# Reading a nanobody interface on a DUF4442 protein

The starting design is a 112-residue nanobody that sits mainly against a helix of its target, a DUF4442 domain-containing protein from Saprospirales. Nothing here is measured in a lab: structures are predicted, and each effect is judged by a computed interface score.

Target: MPQATTDTDTSNAAQSLSLTAFIQNLNTPWKLCLYFFRHLPSCWFWGVRVKECTPDKAVVAIPFSWRTQNPFRSTYFAALAGAAELSTGLMAMIAIQDKGRISMLITGMEMKYLRKATGLTIFTCEEGPAIHAAVQRAIETGLGQEVRVHTTGSDADGDVVCEAWFTWSFKRKVQK

Starting nanobody: EVQLVESGGGLVQAGGSLRLSCVASGITLDNNYNAWYRQPPGNERDWVATIHEDKTYYADSVKGRFTVSRDNAKNTLYLQMNSLEPEDTATYYCWDSKERIWGQGTLVTVSS

Modelled complex:
């Protein structure tokens, strides 16, 4: 199986997991908690949870708590942005699985904060196919390929409190 | 309005063949990445195949059995499915990269 990140990065007991098993791990709360603690401690600290993660859709929740608050009794803008980014980044990680070595990074973002986020905020991104297509373009062309994707943050009642757009860049790395 | 409509699904015996069609209206498919996805019962939607210009890409599970094609004159995307297996049972969806829209889906059932 191709390695996912650096030149030696597949060495652990769970390496070479099928795409299905990788996705199942992301949807398993205790494994996700360990994943955040090891690889994304800011999201662990904020209490970010993955509600649903599939190749075409991700649902990510961030609570309003002492850890996420701003001085005005709402959720800190950067915490919201972190959860928003994760709702797109999970699908980017899925899209590059088993495709050889492909780099992924954020090259831009835009957020619109429409209402105060004073409770649970749920980010929903349904742009998995667009991300997958960008990875296919990167493989096809051998060049860096960008895709701008949208995610929407809603409160527990379903009202939109913010929106975000992230530009992901993918590039196939040539093996040596 | 921009719309994708799938058709051609149905019941087929294992080893059989089906051809799915996806007719686009309100959009021209010829410059786009167009894809087929499928959602098996009780499971998540998975990528099946993609076409862009004259280049085609397939999930490993269908490579050699499925063929994606496009007829620009009819603005229609096709999926030819051969050597069907029970695990190919799913609702099949077409998708367009420019408008980022889905069709309604067409059900394919492969009986043993």
């Amino acid at each position: 199986m191709p390695q996912a990140t650096t030149d030696t990065d597949t060495s652990n007991a769970a390496q070479s997991l099928s795409l299905t098993a990788f996705i199942q791990n992301l949807n398993t709360p205790w494994k996700l908690c360990l994943y955040f603690f090891r690889h994304l401690p800011s999201c662990w600290f904020w209490g970010v949870r993955v509600k649903e993660c599939t190749p075409d859709k991700a649902v990510v929740a961030i609570p309003f708590s002492w850890r996420t608050q701003n001085p005005f009794r709402s959720t800190y803008f950067a915490a919201l942005a972190g959860a928003a980014e994760l709702s797109t980044g999970l699908m980017a990680m899925i899209a590059i699985q088993d495709k050889g070595r492909i780099s992924m990074l954020i090259t831009g973002m835009e957020m619109k904060y429409l209402r105060k986020a004073t409770g649970l905020t749920i980010f929903t991104c349904e742009e998995g196919p667009a991300i997958h297509a960008a990875v296919q373009r990167a493989i096809e062309t051998g060049l860096g390929q960008e895709v701008r994707v949208h995610t929407t943050g809603s409160d527990a009642d379903g009202d939109v409190v913010c929106e975000a757009w992230f530009t992901w860049s993918f590039k196939r790395k040539v093996q040596k | 309005e921009v719309q994708l409509v799938e058709s051609g699904g149905g019941l087929v015996q294992a080893g059989g063949s089906l051809r799915l069609s996806c007719v686009a209206s309100g959009i021209t498919l010829d410059n786009n990445y167009n894809a087929w996805y499928r959602q098996p019962p009780g499971n998540e939607r998975d990528w099946v195949a993609t076409i862009h210009e004259d280049k085609t890409y397939y999930a490993d599970s269908v490579k050699g059995r499925f063929t994606v094609s496009r007829d620009n004159a009819k603005n229609t995307l096709y999926l030819q499915m051969n050597s069907l297996e029970p695990e190919d049972t799913a609702t099949y969806y077409c998708w367009d990269s420019k408008e980022r829209i889905w069709g309604q889906g067409t059900l394919v059932t492969v009986s043993s």

Numbering is sequential along each chain and follows no antibody scheme. At one end of the helix, the binder's Y37, W95 and W102 gather around target P129, while binder R100 pairs with target E127 in a nearby loop. Further along, binder W47 rests on target H132, and the binder's CDR1 and CDR2 loops meet target Q136, R137 and E140. Away from the helix, framework residues E44 and R45 contact target T54 and D56. This design is the current lead until a mutant outscores it.

## Polar contacts along the helix

Binder T50 hydrogen-bonds to target Q136. R100, in CDR3, forms a salt bridge with target E127, lies against A130 and hydrogen-bonds to the backbone of R148. What do T50I and R100I do together?

Result: The modelled interface deteriorates sharply, and no reliable binding arrangement emerges. Isoleucine's side chain cannot make any of these polar bonds, a likely cause, though the two mutations cannot be judged separately.

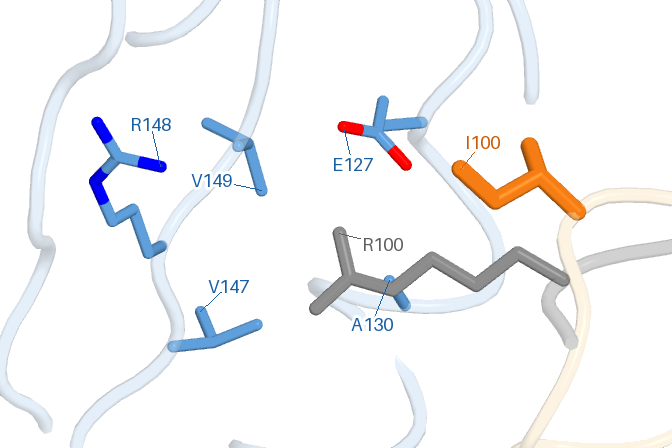
R100I on the lead's pose near target E127, A130 and R148, with the old side chain gray, the new one orange and target residues blue. The close-ups each come from a single predicted structure, whose polar contacts are dashed; only those that persist from model to model count as bonds in the text.

Binder K55 and Y57 both reach target E140, by a salt bridge and a hydrogen bond respectively. How does a mutant fare with K55L, Y57F and, opposite target E127, R100S?

Result: It is far inferior by the score and cannot be placed with confidence. Removing positive partners from two target glutamates at once may be responsible.

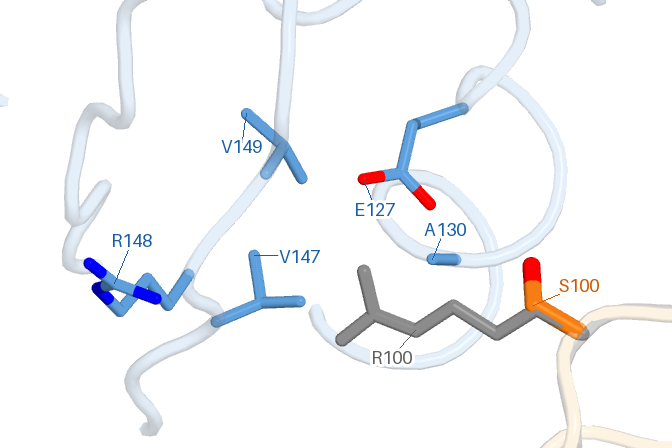
R100S on the lead's pose, beside target E127, A130 and R148.

Y57 also lays its ring against target E140. What happens with Y57L alone?

Result: The mutation is predicted to be advantageous, and this mutant becomes the current lead. L57 now rests against target Q136. The tyrosine's hydrogen bond appears dispensable, and a smaller nonpolar side chain may fit the helix more easily.

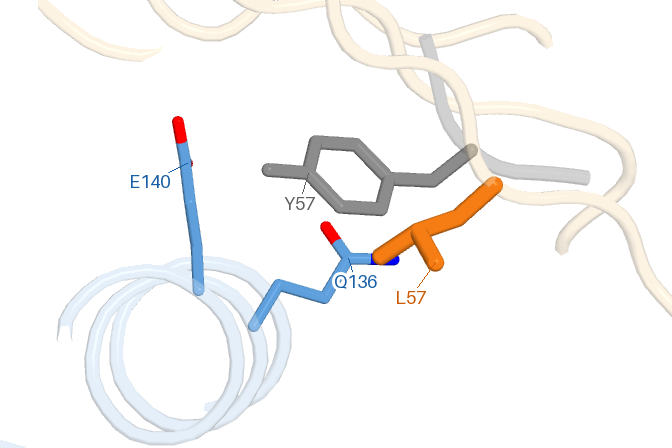
Y57L with target Q136 and E140.

T50 still bonds to target Q136, and R100 to target E127 and R148. What follows from T50H with R100K?

Result: The modelled interface improves, and both mutations enter the current lead. H50 touches target Q136 and E140 and hydrogen-bonds to the latter. K100 preserves the salt bridge and backbone bond, suggesting that lysine can do arginine's job. Neither mutation can be credited alone.

Their neighbours also adjust. Binder Y33 leaves target R137 and E140 for A133, binder H52 gains contact with target R137, and binder K55 trades its salt bridge for a hydrogen bond to the backbone of target E140.

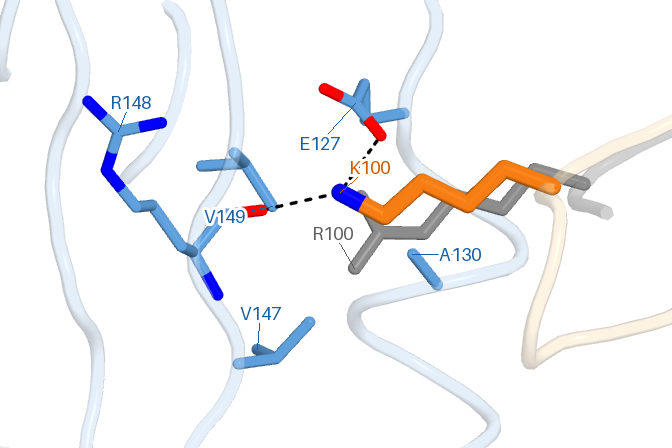
R100K with target E127, A130 and R148.

## The two ends of the helical site

Binder W95 covers target P129, A130 and A133, while at the other end K55 holds the backbone of target E140. What is the effect of K55R plus W95V?

Result: The pair is predicted to be severely damaging, leaving the nanobody's position uncertain. Valine is probably too small to cover that nonpolar patch, although the arginine may contribute.

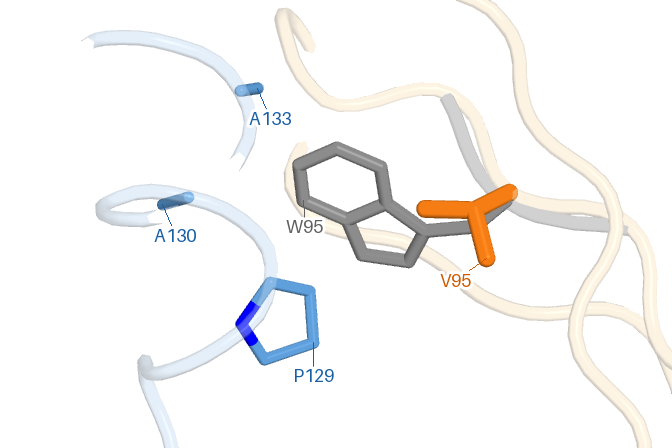
W95V on the lead's pose, against target P129, A130 and A133.

How does K55S, which shortens the side chain reaching the backbone of target E140, perform by itself?

Result: This mutant is inferior by the score, so lysine stays. S55 only grazes target E140, and is presumably too short to keep the hydrogen bond.

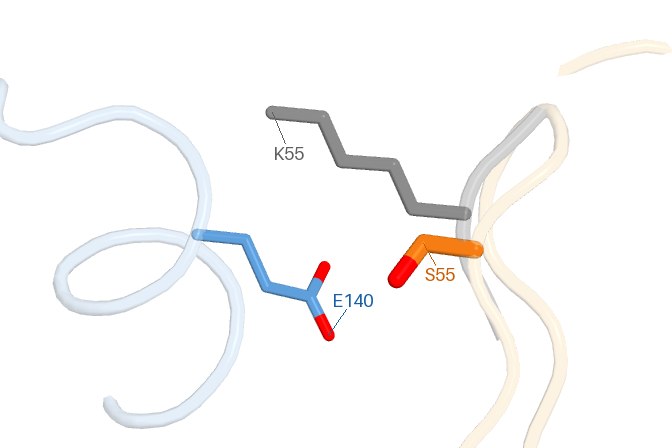
K55S with target E140.

## Around target A133 and R137

In the current lead, Y33 lies on target A133, and H52 touches target R137 while hydrogen-bonding to E140. What if Y33Q and H52M are combined?

Result: The modelled interface deteriorates greatly, with no dependable placement. Losing both an aromatic contact and a hydrogen bond may be too much in these surroundings.

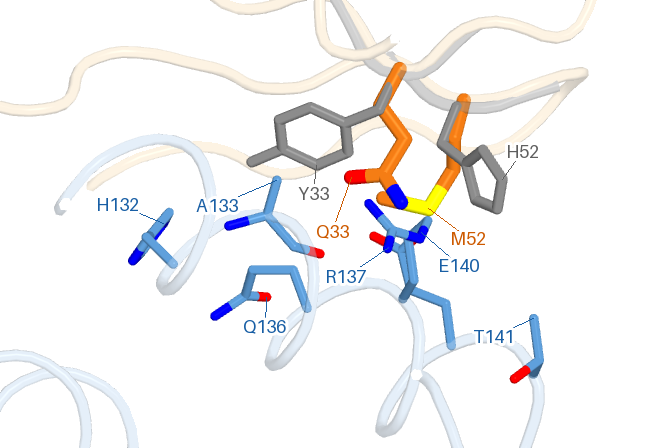
Y33Q and H52M on the lead's pose, near target A133, Q136, R137 and E140.

What does Y33Q do alone, replacing the ring on target A133 with a flexible amide?

Result: It is predicted to be strongly damaging. No trustworthy complex forms, so contacts cannot explain why glutamine fares poorly among this lead's residues.

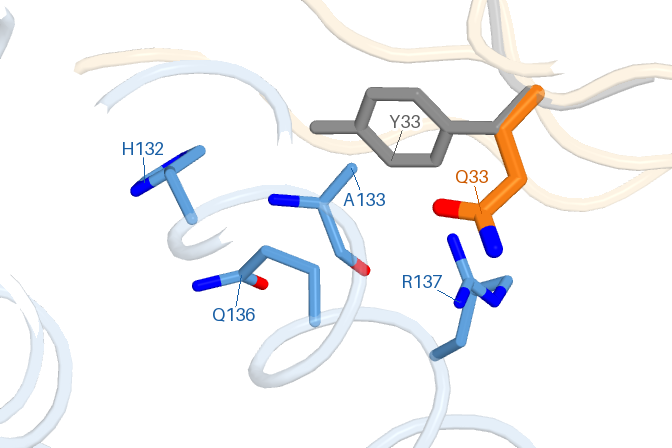
Y33Q on the lead's pose, near target A133, Q136 and R137.

Binder S97 has no steady target contact, whereas Y33 touches target A133 and K100 pairs with target E127. What comes of Y33R, S97Y and K100N?

Result: By the score this mutant is far inferior, and its docking is unresolved. Asparagine cannot keep the salt bridge, and R33 may be repelled by target R137, but no single cause is isolated.

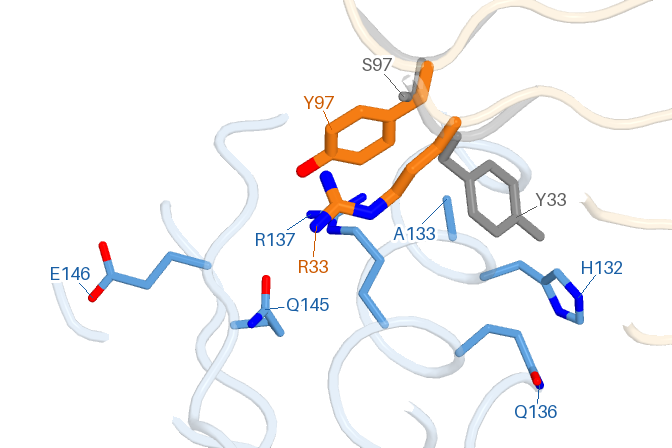
Y33R and S97Y on the lead's pose, with target A133, R137, Q145 and E146.

Y33Q and K55S alter the contacts with target A133 and the E140 backbone. How do they behave as a pair?

Result: A large deterioration of the modelled interface follows, without a credible pose. This agrees with the effect of each mutation alone.

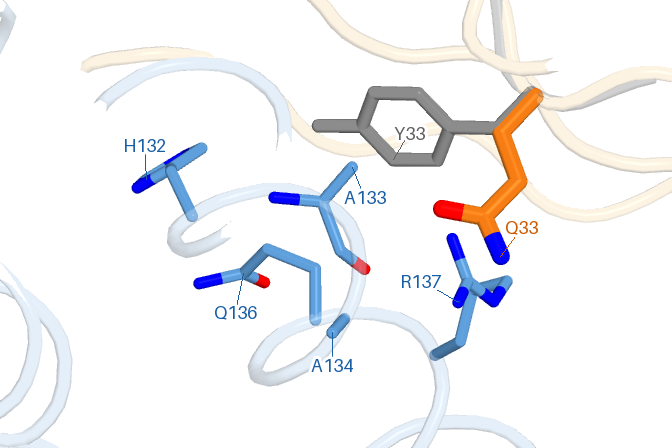
Y33Q on the lead's pose, among target H132, A133, Q136 and R137.

## CDR2 and its neighbours at target Q136 and E140

Binder H50 touches target Q136, and both H50 and K55 hydrogen-bond to target E140. What happens when H50T restores the original threonine alongside K55Q?

Result: The combination is predicted to be highly damaging, and no clear binding mode remains. Changing two partners of target E140, including the charged one, is a plausible cause.

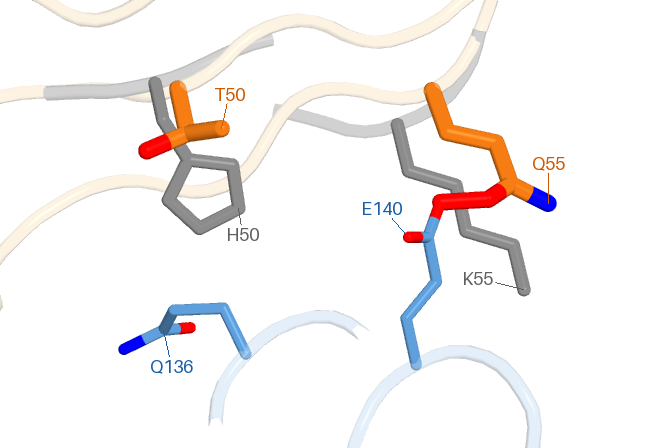
H50T and K55Q with target Q136 and E140.

Beside those same two hydrogen bonds, binder L57 only brushes target Q136 and E140 in the current lead. What do H50W, K55D and L57N bring?

Result: The mutant is markedly inferior by the score, with no convincing placement. Aspartate may repel target E140 and tryptophan may crowd the helix, but their shares, and that of L57N, are unknown.

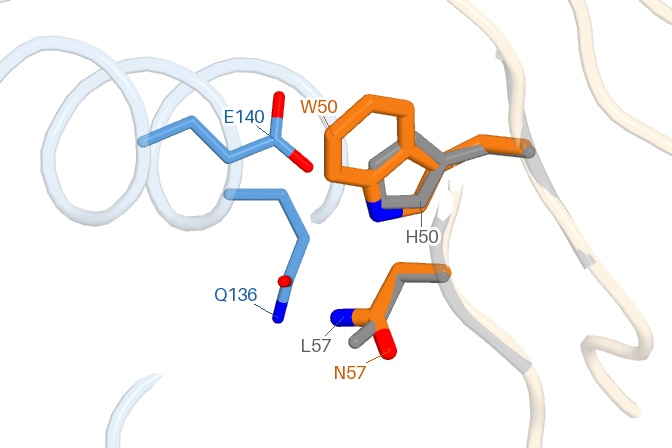
H50W and L57N on the lead's pose, facing target Q136 and E140.

Binder E53 makes no lasting contact with the target. What if E53R reverses its charge while Y33Q and K55S change the residues on target A133 and E140?

Result: The modelled interface deteriorates steeply and the pose is unreliable. A positive charge at binder position 53 evidently does not offset the other two mutations.

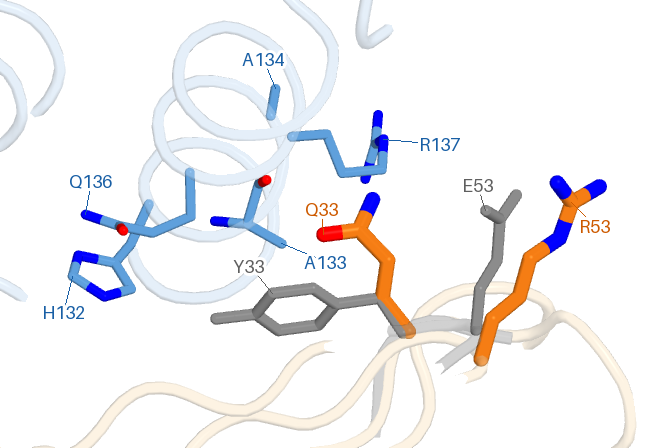
Y33Q and E53R on the lead's pose, with target A133, Q136 and R137.

H52 leans on target R137 and bonds to E140. What is the effect of H52M alone?

Result: It is predicted to be very damaging, and the complex is left ill-defined. With this lead's other residues in place, methionine seems unable to make up for histidine's hydrogen bond.

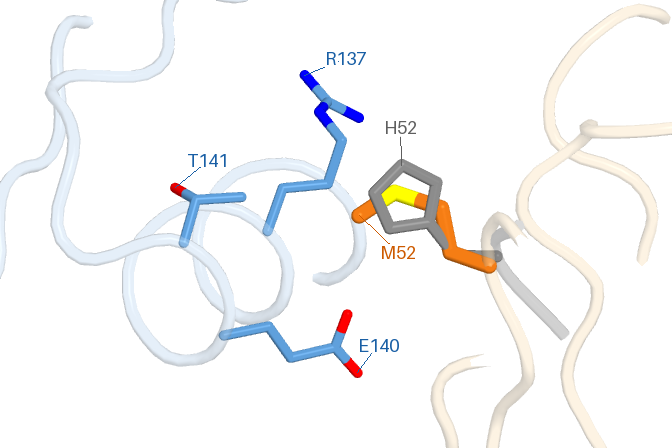
H52M with target R137, E140 and T141.

Binder Y33, H50 and H52 together span target A133, Q136, R137 and E140. What happens with Y33Q, H50T and H52M at once?

Result: This mutant is far superior by the score and becomes the current lead. Q33 lies against target A133 and R137, hydrogen-bonding to Q136, R137 and the backbone of A133. T50 regains its bond to target Q136, and M52 stretches across target R137 and E140. Binder K55 recovers its salt bridge, while W47 and L57 close onto target Q136.

Y33Q with H52M is strongly damaging when H50 is present, so position 50 decides how this pair fares. The smaller threonine may give glutamine and methionine room to settle against the helix.

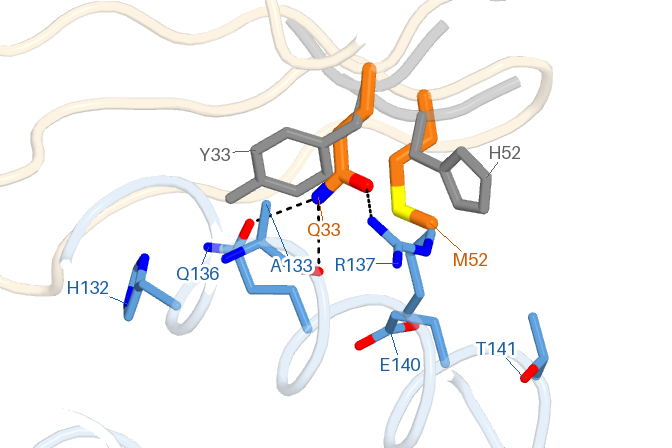
Y33Q and H52M with target A133, Q136, R137 and E140.

## The whole interface

That mutant is the best design overall, with a confidently predicted interface far superior by the score to the starting one. It carries Y33Q, H52M, Y57L and R100K, and position 50 is back to threonine.

Final nanobody: EVQLVESGGGLVQAGGSLRLSCVASGITLDNNQNAWYRQPPGNERDWVATIMEDKTLYADSVKGRFTVSRDNAKNTLYLQMNSLEPEDTATYYCWDSKEKIWGQGTLVTVSS

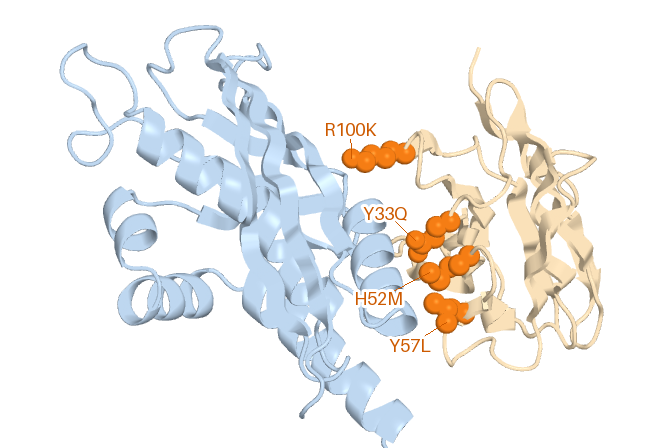
The final complex, with the target pale blue, the binder pale orange and side chains that differ from the start as orange spheres.

The predictions favor aromatic cover for the target's nonpolar P129, A130 and A133, supplied by binder Y37, W95 and W102, with W47 over target H132 and Q136. Of these, only W95 is mutated, and never alone, so this advice rests mostly on modelled contacts, as does the case for binder R45 opposite target D56.

They also favor long, positive side chains at both ends of the site: K100 for target E127 and K55 for target E140. Shortening K55 is best avoided, and every mutant that removes either charge is inferior by the score.

Between those ends, the favored binder set is a hydrogen-bonding Q33, a small polar T50, and nonpolar M52 and L57. Avoid pairing Q33 or M52 with histidine at position 50, and evaluate these neighbours together, because a mutation predicted to be damaging alone can be advantageous in the company of others.